Target, a PemK-like protein from the Terrabacteria group: MVSQGDIFYVNFNPSRGHEQMNRRPAIALSNDLVCQTSNMTIVAPISSTERNFPMYHRLNSSQTIHGKVLLDQTIALDLRARHVTDEAIVDHVSREELEEIITLYKLLFSIDDE

Starting antibody Fv: VH: QVQLQESGPGLVKPSETLSLTCTVSGGSITTSDTNWGWIRQPPGKGLEWIGSIDNGGYTAYNPSLKSRVTISVDTSKNQFSLKMNSMTAADTAVYYCARQSEPDDSVKFTSPSDPFPYWGQGTLVTVSS VL: QSALTQPPSVSGAPGQRVAISCTGSSANIGAYLYIHWYQQLPRTAPKLLIYGKGNRPSGVPDRFSGSQSGTSASLVITGLQPEDEADYFCQSLYVLKALQVFGTGTKVTVL

Computed backbone of the complex, before any changes:
Amino acid sequence: MVSQGDIFYVNFNPSRGHEQMNRRPAIALSNDLVCQTSNMTIVAPISSTERNFPMYHRLNSSQTIHGKVLLDQTIALDLRARHVTDEAIVDHVSREELEEIITLYKLLFSIDDE
Amino acid sequence: QVQLQESGPGLVKPSETLSLTCTVSGGSITTSDTNWGWIRQPPGKGLEWIGSIDNGGYTAYNPSLKSRVTISVDTSKNQFSLKMNSMTAADTAVYYCARQSEPDDSVKFTSPSDPFPYWGQGTLVTVSS
Amino acid sequence: QSALTQPPSVSGAPGQRVAISCTGSSANIGAYLYIHWYQQLPRTAPKLLIYGKGNRPSGVPDRFSGSQSGTSASLVITGLQPEDEADYFCQSLYVLKALQVFGTGTKVTVL
Repeated sequence: MVSQGDIFYVNFNPSRGHEQMNRRPAIALSNDLVCQTSNMTIVAPISSTERNFPMYHRLNSSQTIHGKVLLDQTIALDLRARHVTDEAIVDHVSREELEEIITLYKLLFSIDDE
Repeated sequence: QVQLQESGPGLVKPSETLSLTCTVSGGSITTSDTNWGWIRQPPGKGLEWIGSIDNGGYTAYNPSLKSRVTISVDTSKNQFSLKMNSMTAADTAVYYCARQSEPDDSVKFTSPSDPFPYWGQGTLVTVSS
Repeated sequence: QSALTQPPSVSGAPGQRVAISCTGSSANIGAYLYIHWYQQLPRTAPKLLIYGKGNRPSGVPDRFSGSQSGTSASLVITGLQPEDEADYFCQSLYVLKALQVFGTGTKVTVL
């Protein structure tokens, strides 16, 4: 279904009131091992925010979806339970950009070596 | 071309507050994907980043200075400002404002941090009794 | 460690090649943690010289080039000119503290 590097629409807060019912674009970050073992996909939202944080990766290889990947706002979602199918996939990033995104995300888990 | 100019007092007494303003011209302070930074340089020494404010009003500070620094923006005047409390002789430096962004004629690159392509002239601040 | 270490000085005769190193850690130099370089002439503000993957802004001569490998970066000046006598600083993000770090600085002397 949704694979690592795919960009797709998903509702992050389906149980909230109508003020946040809009579906948002997201990118799948986790590989198939996670999905096959837990039914979870680790995703990051994509936003048009004007904020310029180090953890906001500017998309550069996508064709229709533009904006920033919010790597500080990753979440694990059960996409099957949210009824996300292949039809929700609207774009993807290149292998090179996926490596950039994953490498930047890994920096969040760097350990202070004092 | 974007131009930046620092203004404020050149002399500050120990324990008092430094207040500097940077006036931006040739471009808007609300330009997207931009941080507005303060950087200082003690005479004959290197550059130290103080902090920045982005176009959404979010601030970032050097952890060693964070307790006594406030950076703010006034969009109506196209200005951003630095306040630094409890000044000491060790704070004597040239203070620069700078825009952090991709250069205007840039080749795109992917990085969590942009360069500083535009700097003000700098203003010397001396801390003396 | 957040420091970006540079040699205090390098020198060369006109027309020669000089290189300036910038050494850090994997938290400030590495894949997608690029080094930017600045030239500072006496009593002036720093000027961006090299950014990202060795890109030059408009107006910077092609005798200036930058590269990086591992946890080190290098600025190279070929065909050294008298006007290249200045201080040179590298800069990057230290991710562990979200800190913008400038290198210790290198004075280039033209003999």

Binder residues are marked HC (heavy chain) or LC (light chain) and numbered sequentially along each chain; unmarked residues belong to the target. All structures and binding changes described here were computed, and none was measured at the bench.

The site comprised a loop from Glu50 to Pro54, a basic patch formed by the strand residues Arg58 and Lys68, a helical face including Glu100, Leu104 and Leu107, and the acidic C-terminal tail. In the starting model, CDR-H1 and CDR-H3 formed salt bridges with the basic patch, CDR-H2 lay against the loop, and the light chain reached the helix and tail.

## Variant 1: LC L33F + L96F

LC Leu33 in CDR-L1 rested on Leu107, and LC Leu96 in CDR-L3 lay against Ser110 and Asp112. With both changed to phenylalanine, the predicted grip on the target was about as tight as before. Each ring kept the partners of the leucine it replaced, suggesting room for larger hydrophobic groups but little further surface to bury. The starting design remained the parent sequence.

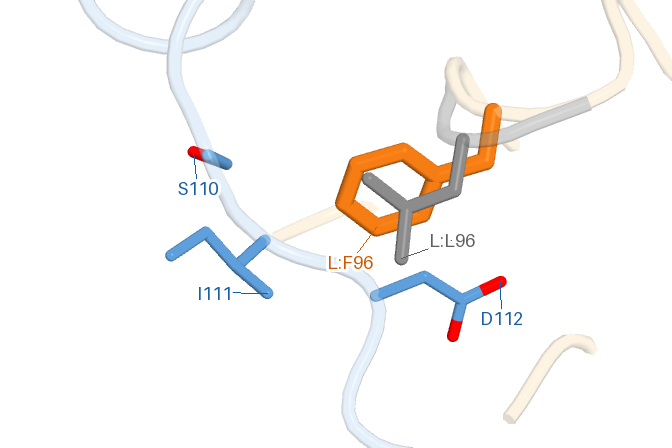
LC L96F beside Ser110, Ile111 and Asp112, with the old side chain in gray, the new one in orange and target residues in blue. The close-ups each come from a single predicted structure, whose polar contacts are dashed; the text counts only contacts that most of the models share.

## Variant 2: HC D33Y + LC Y32W

HC Asp33 in CDR-H1 formed a salt bridge with Lys68, while LC Tyr32 in CDR-L1 contacted Glu100 and Thr103. Of the parent sequence and this variant, the better predicted binder was the parent. The variant could not be placed reliably on the target. Loss of the negative charge, crowding by the larger rings, or both may have been responsible, and neither replacement was kept.

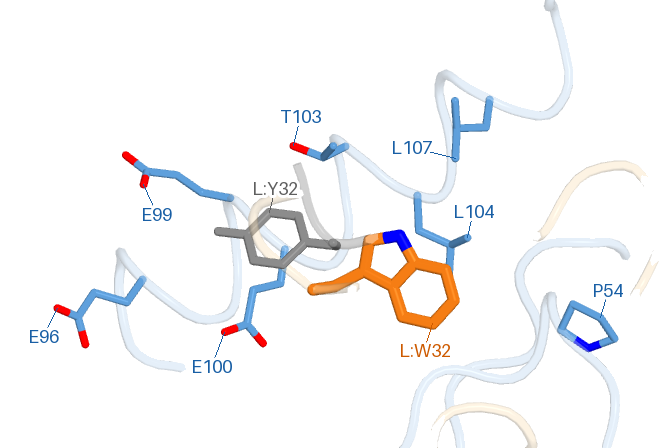
LC Y32W with nearby target residues, including Glu100, Thr103, Leu104 and Leu107.

## Variant 3: HC D33S + Y58Q

Serine replaced HC Asp33, the partner of Lys68, and glutamine replaced HC Tyr58, which lay against Arg51 and Phe53 from CDR-H2. Predicted binding was greatly weakened relative to the parent sequence, and the pair was discarded. No dependable binding geometry emerged. Serine cannot form a salt bridge and glutamine lacks a broad aromatic face, so two separate anchors may have been lost together.

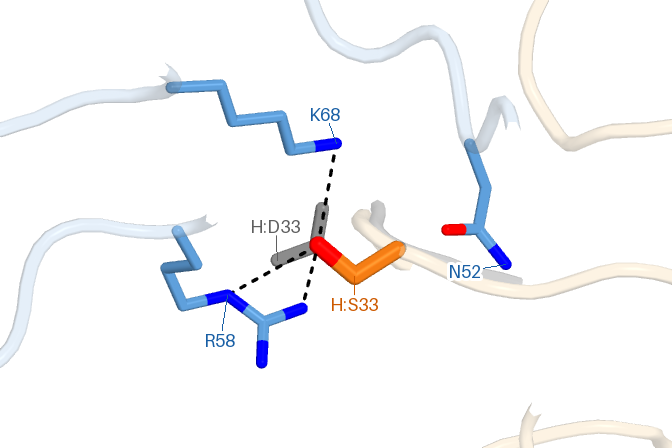
HC D33S with Asn52, Arg58 and Lys68.

## Variant 4: HC S111A

HC Ser111 in CDR-H3 had no persistent contact with the target. Changing it to alanine left the modelled hold neither appreciably tighter nor looser. The alanine also found no regular partner, although a few contacts appeared elsewhere. In this pose the hydroxyl probably mattered little, and the parent sequence was retained.

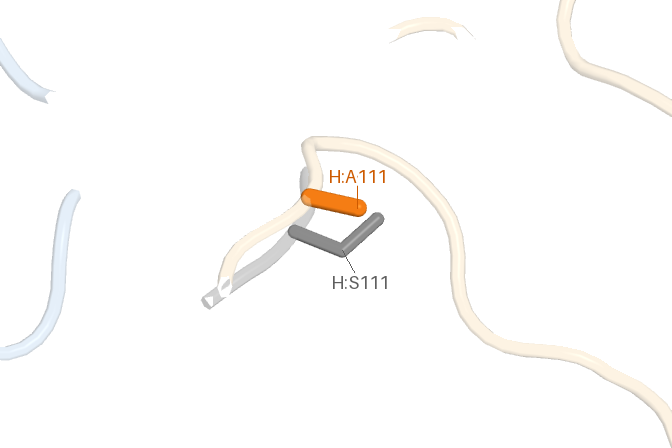
HC S111A, with no target residue near enough to be drawn.

## Variant 5: LC N28K

LC Asn28 in CDR-L1 did not consistently reach the target. With lysine in its place, predicted binding went up, and the variant became the parent sequence. The lysine only grazed Asp113, but the pose shifted: the HC Phe109 backbone hydrogen-bonded to Arg58, HC Asp54 settled against Asn52 and HC Pro112 met Phe53, while HC Thr110 left Glu100. A long, positive side chain suits the acidic tail, and that attraction may have favored the new arrangement.

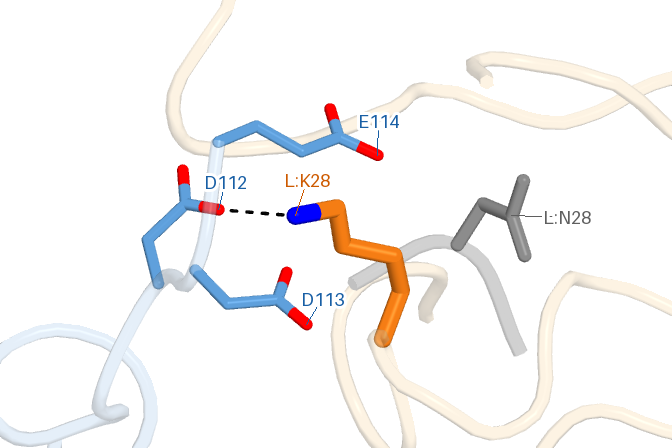
LC N28K near Asp112, Asp113 and Glu114, with the old binder superimposed on the new pose.

## Variant 6: LC G30D

LC Gly30 in CDR-L1 made only glancing contact with Leu107. The G30D variant was predicted to grip the target about as firmly as the parent sequence and was not adopted. The aspartate remained just as marginal, although LC Tyr34 gained a hydrogen bond to Glu100. A carboxylate has little to offer a leucine, and it was probably tolerated because it stayed at the rim.

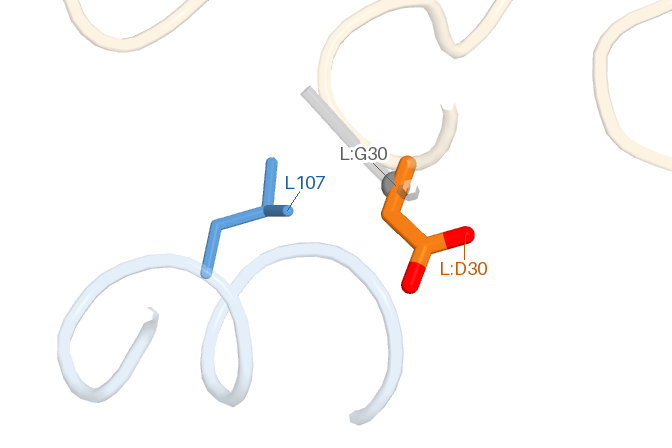
LC G30D beside Leu107.

## Variant 7: HC Y58P

HC Tyr58, which now rested on Arg51, was changed to proline. Between this variant and the parent sequence, the parent was the stronger predicted binder and was kept. Proline made no lasting target contact, and nearby HC Asp54 lost its packing and its hydrogen bond to the Asn52 backbone, though it formed another bond to that residue. Removing the ring probably uncovered Arg51, and proline may also have distorted CDR-H2.

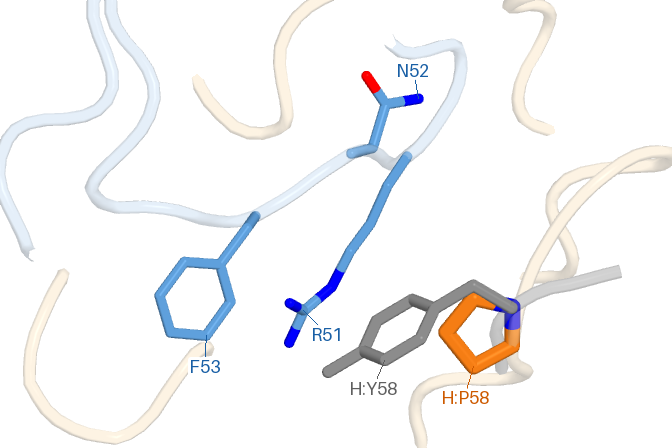
HC Y58P with Arg51, Asn52 and Phe53.

## Variant 8: HC S111A with LC Lys28 present

In the shifted pose, HC Ser111 lay just within reach of Asn52, Tyr56 and Arg58. Alanine at this position improved predicted binding relative to the parent sequence and was carried forward. It packed against Asn52, which also gained a hydrogen bond from the HC Thr34 backbone, although the salt bridge between HC Asp114 and Arg58 was lost. The contrast with variant 4 suggested that a small nonpolar side chain helped only once the pose had brought it close to the target.

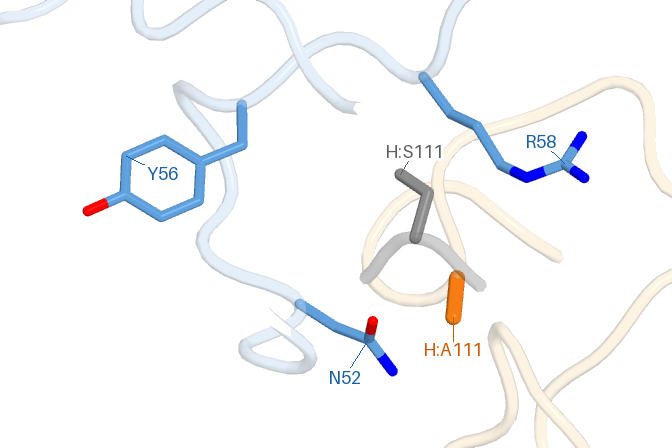
HC S111A with Asn52, Tyr56 and Arg58.

## Variant 9: LC S26N

LC Ser26 in CDR-L1 brushed Asp113. Replacement with asparagine had essentially no effect on the computed hold on the target. The amide skimmed Asp113 and Glu114, and a neutral polar group at this edge probably interacted with the tail little better than with water. The parent sequence was unchanged.

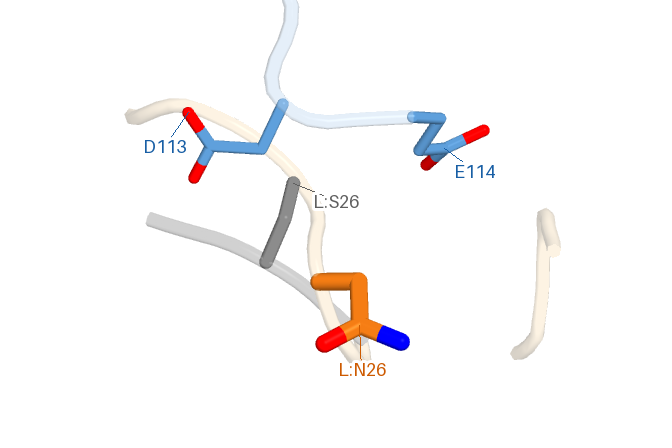
LC S26N near Asp113 and Glu114.

## Variant 10: HC D33K + LC K28S

In the current parent sequence, HC Asp33 formed salt bridges with Arg58 and Lys68, and LC Lys28 formed one with Asp113. With lysine and serine in their respective places, predicted binding went down, and the variant was set aside. Neither new residue engaged the target, and the pose moved, costing Asn52 its hydrogen bonds with HC Thr34 and HC Asn35. Charge reversal beside the basic patch and charge removal beside the acidic tail were both plausible causes, but their effects could not be separated.

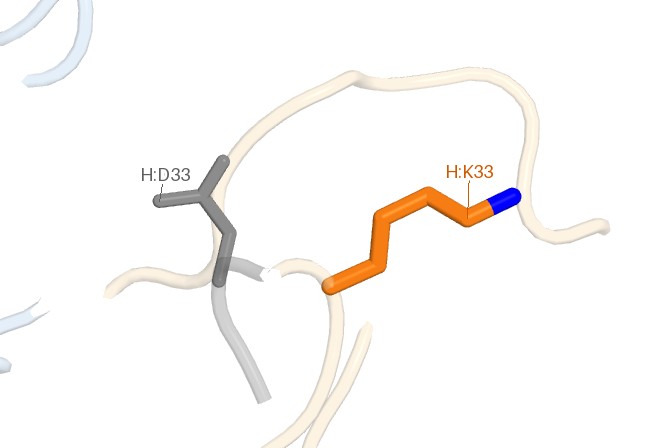
HC D33K, with the old binder superimposed on the new pose and no target residue near enough to be drawn.

## Variant 11: HC G56S + LC A98L

HC Gly56 in CDR-H2 lay at the fringe of Glu50, and LC Ala98 in CDR-L3 sat against Pro54. The variant's predicted grip was much looser than before, so the parent sequence stood. The serine lightly touched Arg51 and the leucine reached both Phe53 and Pro54, while HC Ala111 lost its packing on Asn52. These modest changes did not explain so large a drop, though either larger residue may have crowded the target loop.

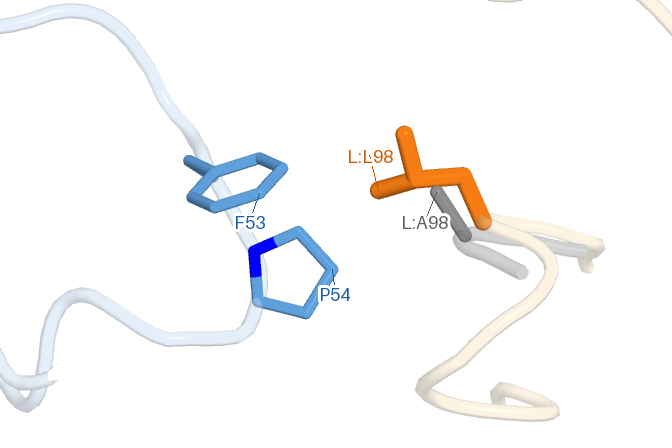
LC A98L against Phe53 and Pro54.

## Variant 12: HC D33T + N35Q

Both replacements fell in CDR-H1, where HC Asp33 paired with Arg58 and Lys68 and HC Asn35 hydrogen-bonded to Asn52. Of the two designs, the parent sequence was expected to bind better and was retained. Glutamine preserved the bond to Asn52 and packed against it, but threonine had no stable partner. The pose changed, breaking the bonds from HC Thr34 to Asn52 and from HC Asn55 to Glu50. Loss of the carboxylate was a likely contributor, although the longer amide may also have displaced the loop.

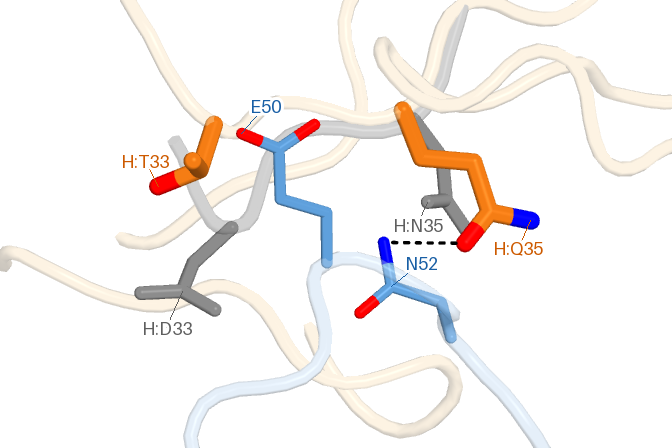
HC D33T + N35Q near Glu50 and Asn52, with the old binder superimposed on the new pose.

## Variant 13: HC N35P

HC Asn35, a hydrogen-bond partner of Asn52, was replaced by proline alone. Modelled binding was weakened relative to the parent sequence, and the replacement was dropped. Proline made only faint contact with Asn52, the binder shifted, and HC Asp33 lost its salt bridges to Arg58 and Lys68. Lacking an amide side chain and constraining the backbone, proline probably both removed a direct bond and misaligned the nearby aspartate.

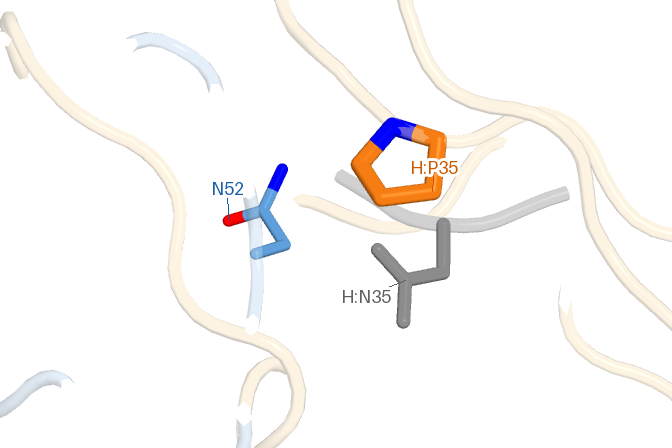
HC N35P beside Asn52.

## Variant 14: LC V95Y + L96W

In CDR-L3, LC Val95 lay on Leu104 and Leu107, and LC Leu96 on Leu107 and Leu108. Introducing tyrosine and tryptophan made the predicted hold far looser, and neither was kept. The tyrosine extended to Pro54, while the tryptophan exchanged Leu108 for Ser110 and Asp112. The contacts alone did not account for the size of the loss, but these bulky rings may have fitted the leucine-rich helix less well than the aliphatic side chains had.

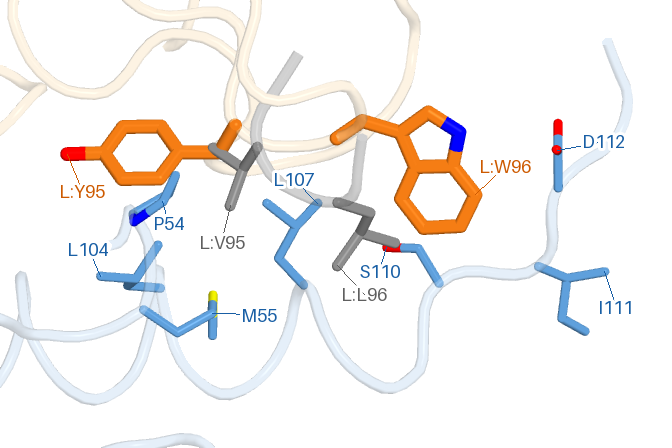
LC V95Y + L96W with target residues including Pro54, Leu104, Leu107, Ser110 and Asp112.

## Variant 15: HC G56Y

HC Gly56, in marginal contact with Glu50, was changed to tyrosine. Predicted binding fell sharply, and the parent sequence was kept. The model gave no trustworthy placement for this variant. Together with variant 11, the result suggested that this part of CDR-H2 needed either the small size of glycine or a backbone conformation that other residues adopt poorly.

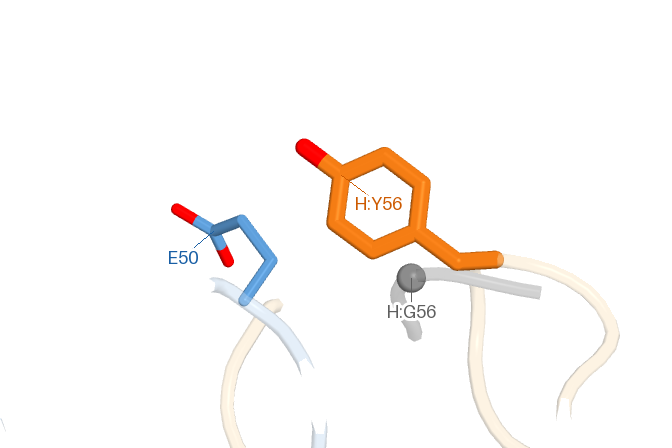
HC G56Y near Glu50.

## Variant 16: HC P112V + S113A

In CDR-H3, HC Pro112 contacted Asn52 and Pro54, whereas HC Ser113 had no regular target partner. The variant was predicted to grip the target more tightly than the parent sequence and replaced it. Valine added Phe53 to the proline's contacts, while alanine stayed clear of the target. HC Thr110 gained hydrogen bonds to the backbone of Phe53 and Pro54, and HC Asn35 packed on Asn52, although LC Leu96 left Leu107. The pair may have let CDR-H3 fit the target loop more closely, but neither replacement was tested alone.

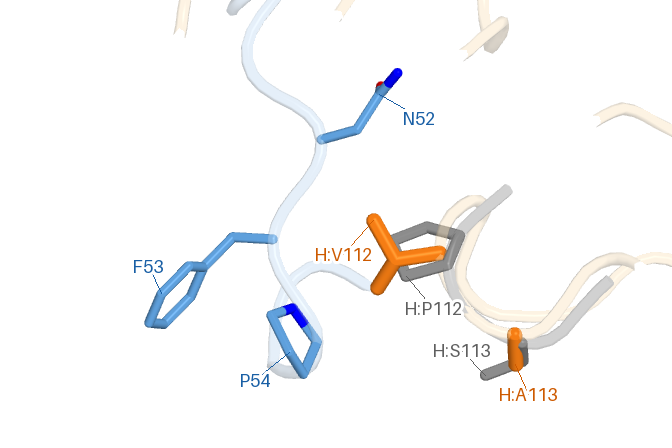
HC P112V + S113A with Asn52, Phe53 and Pro54.

## Final design and features favored by the target

Variant 16 was the best design overall, carrying LC N28K and HC S111A + P112V + S113A. It was predicted to bind far better than the starting Fv, with moderate confidence in the modelled interface.

Final sequence: VH: QVQLQESGPGLVKPSETLSLTCTVSGGSITTSDTNWGWIRQPPGKGLEWIGSIDNGGYTAYNPSLKSRVTISVDTSKNQFSLKMNSMTAADTAVYYCARQSEPDDSVKFTAVADPFPYWGQGTLVTVSS VL: QSALTQPPSVSGAPGQRVAISCTGSSAKIGAYLYIHWYQQLPRTAPKLLIYGKGNRPSGVPDRFSGSQSGTSASLVITGLQPEDEADYFCQSLYVLKALQVFGTGTKVTVL

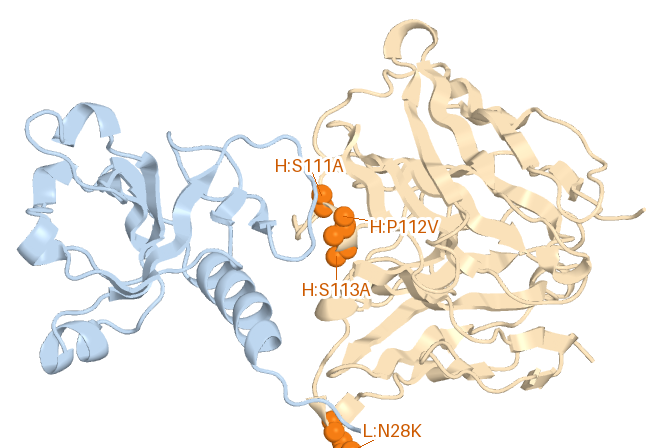
The final complex, with the target in pale blue, the binder in pale orange and side chains that differ from the start as orange spheres.

The predictions favored a close fit around the target loop from Glu50 to Pro54. Asn52 was its hub, hydrogen-bonded by HC Thr34, HC Asn35, HC Asp54 and HC Asn55. Compact nonpolar residues suited HC positions 111 and 112 once the pose brought them against this loop, with HC Thr110 bonding to the target backbone and the HC Tyr58 ring covering Arg51.

Complementary charge was also favored. In the final model, HC Asp33 paired with Lys68 and HC Asp114 with Arg58. Every variant lacking HC Asp33 had weaker predicted binding, although each carried a second replacement. Lysine was preferred at LC position 28 near the acidic tail, even though its salt bridge to Asp113 was not seen in every model. Leu107 and Leu108 were served by aliphatic residues at LC positions 33, 95 and 96, and phenylalanines at 33 and 96 offered no advantage in the starting pose.

The predictions argued against replacing HC Gly56, placing proline at HC position 35 or 58, and combining bulky aromatics at LC positions 95 and 96. Polar replacements at the rim, at LC positions 26 and 30, made little predicted difference.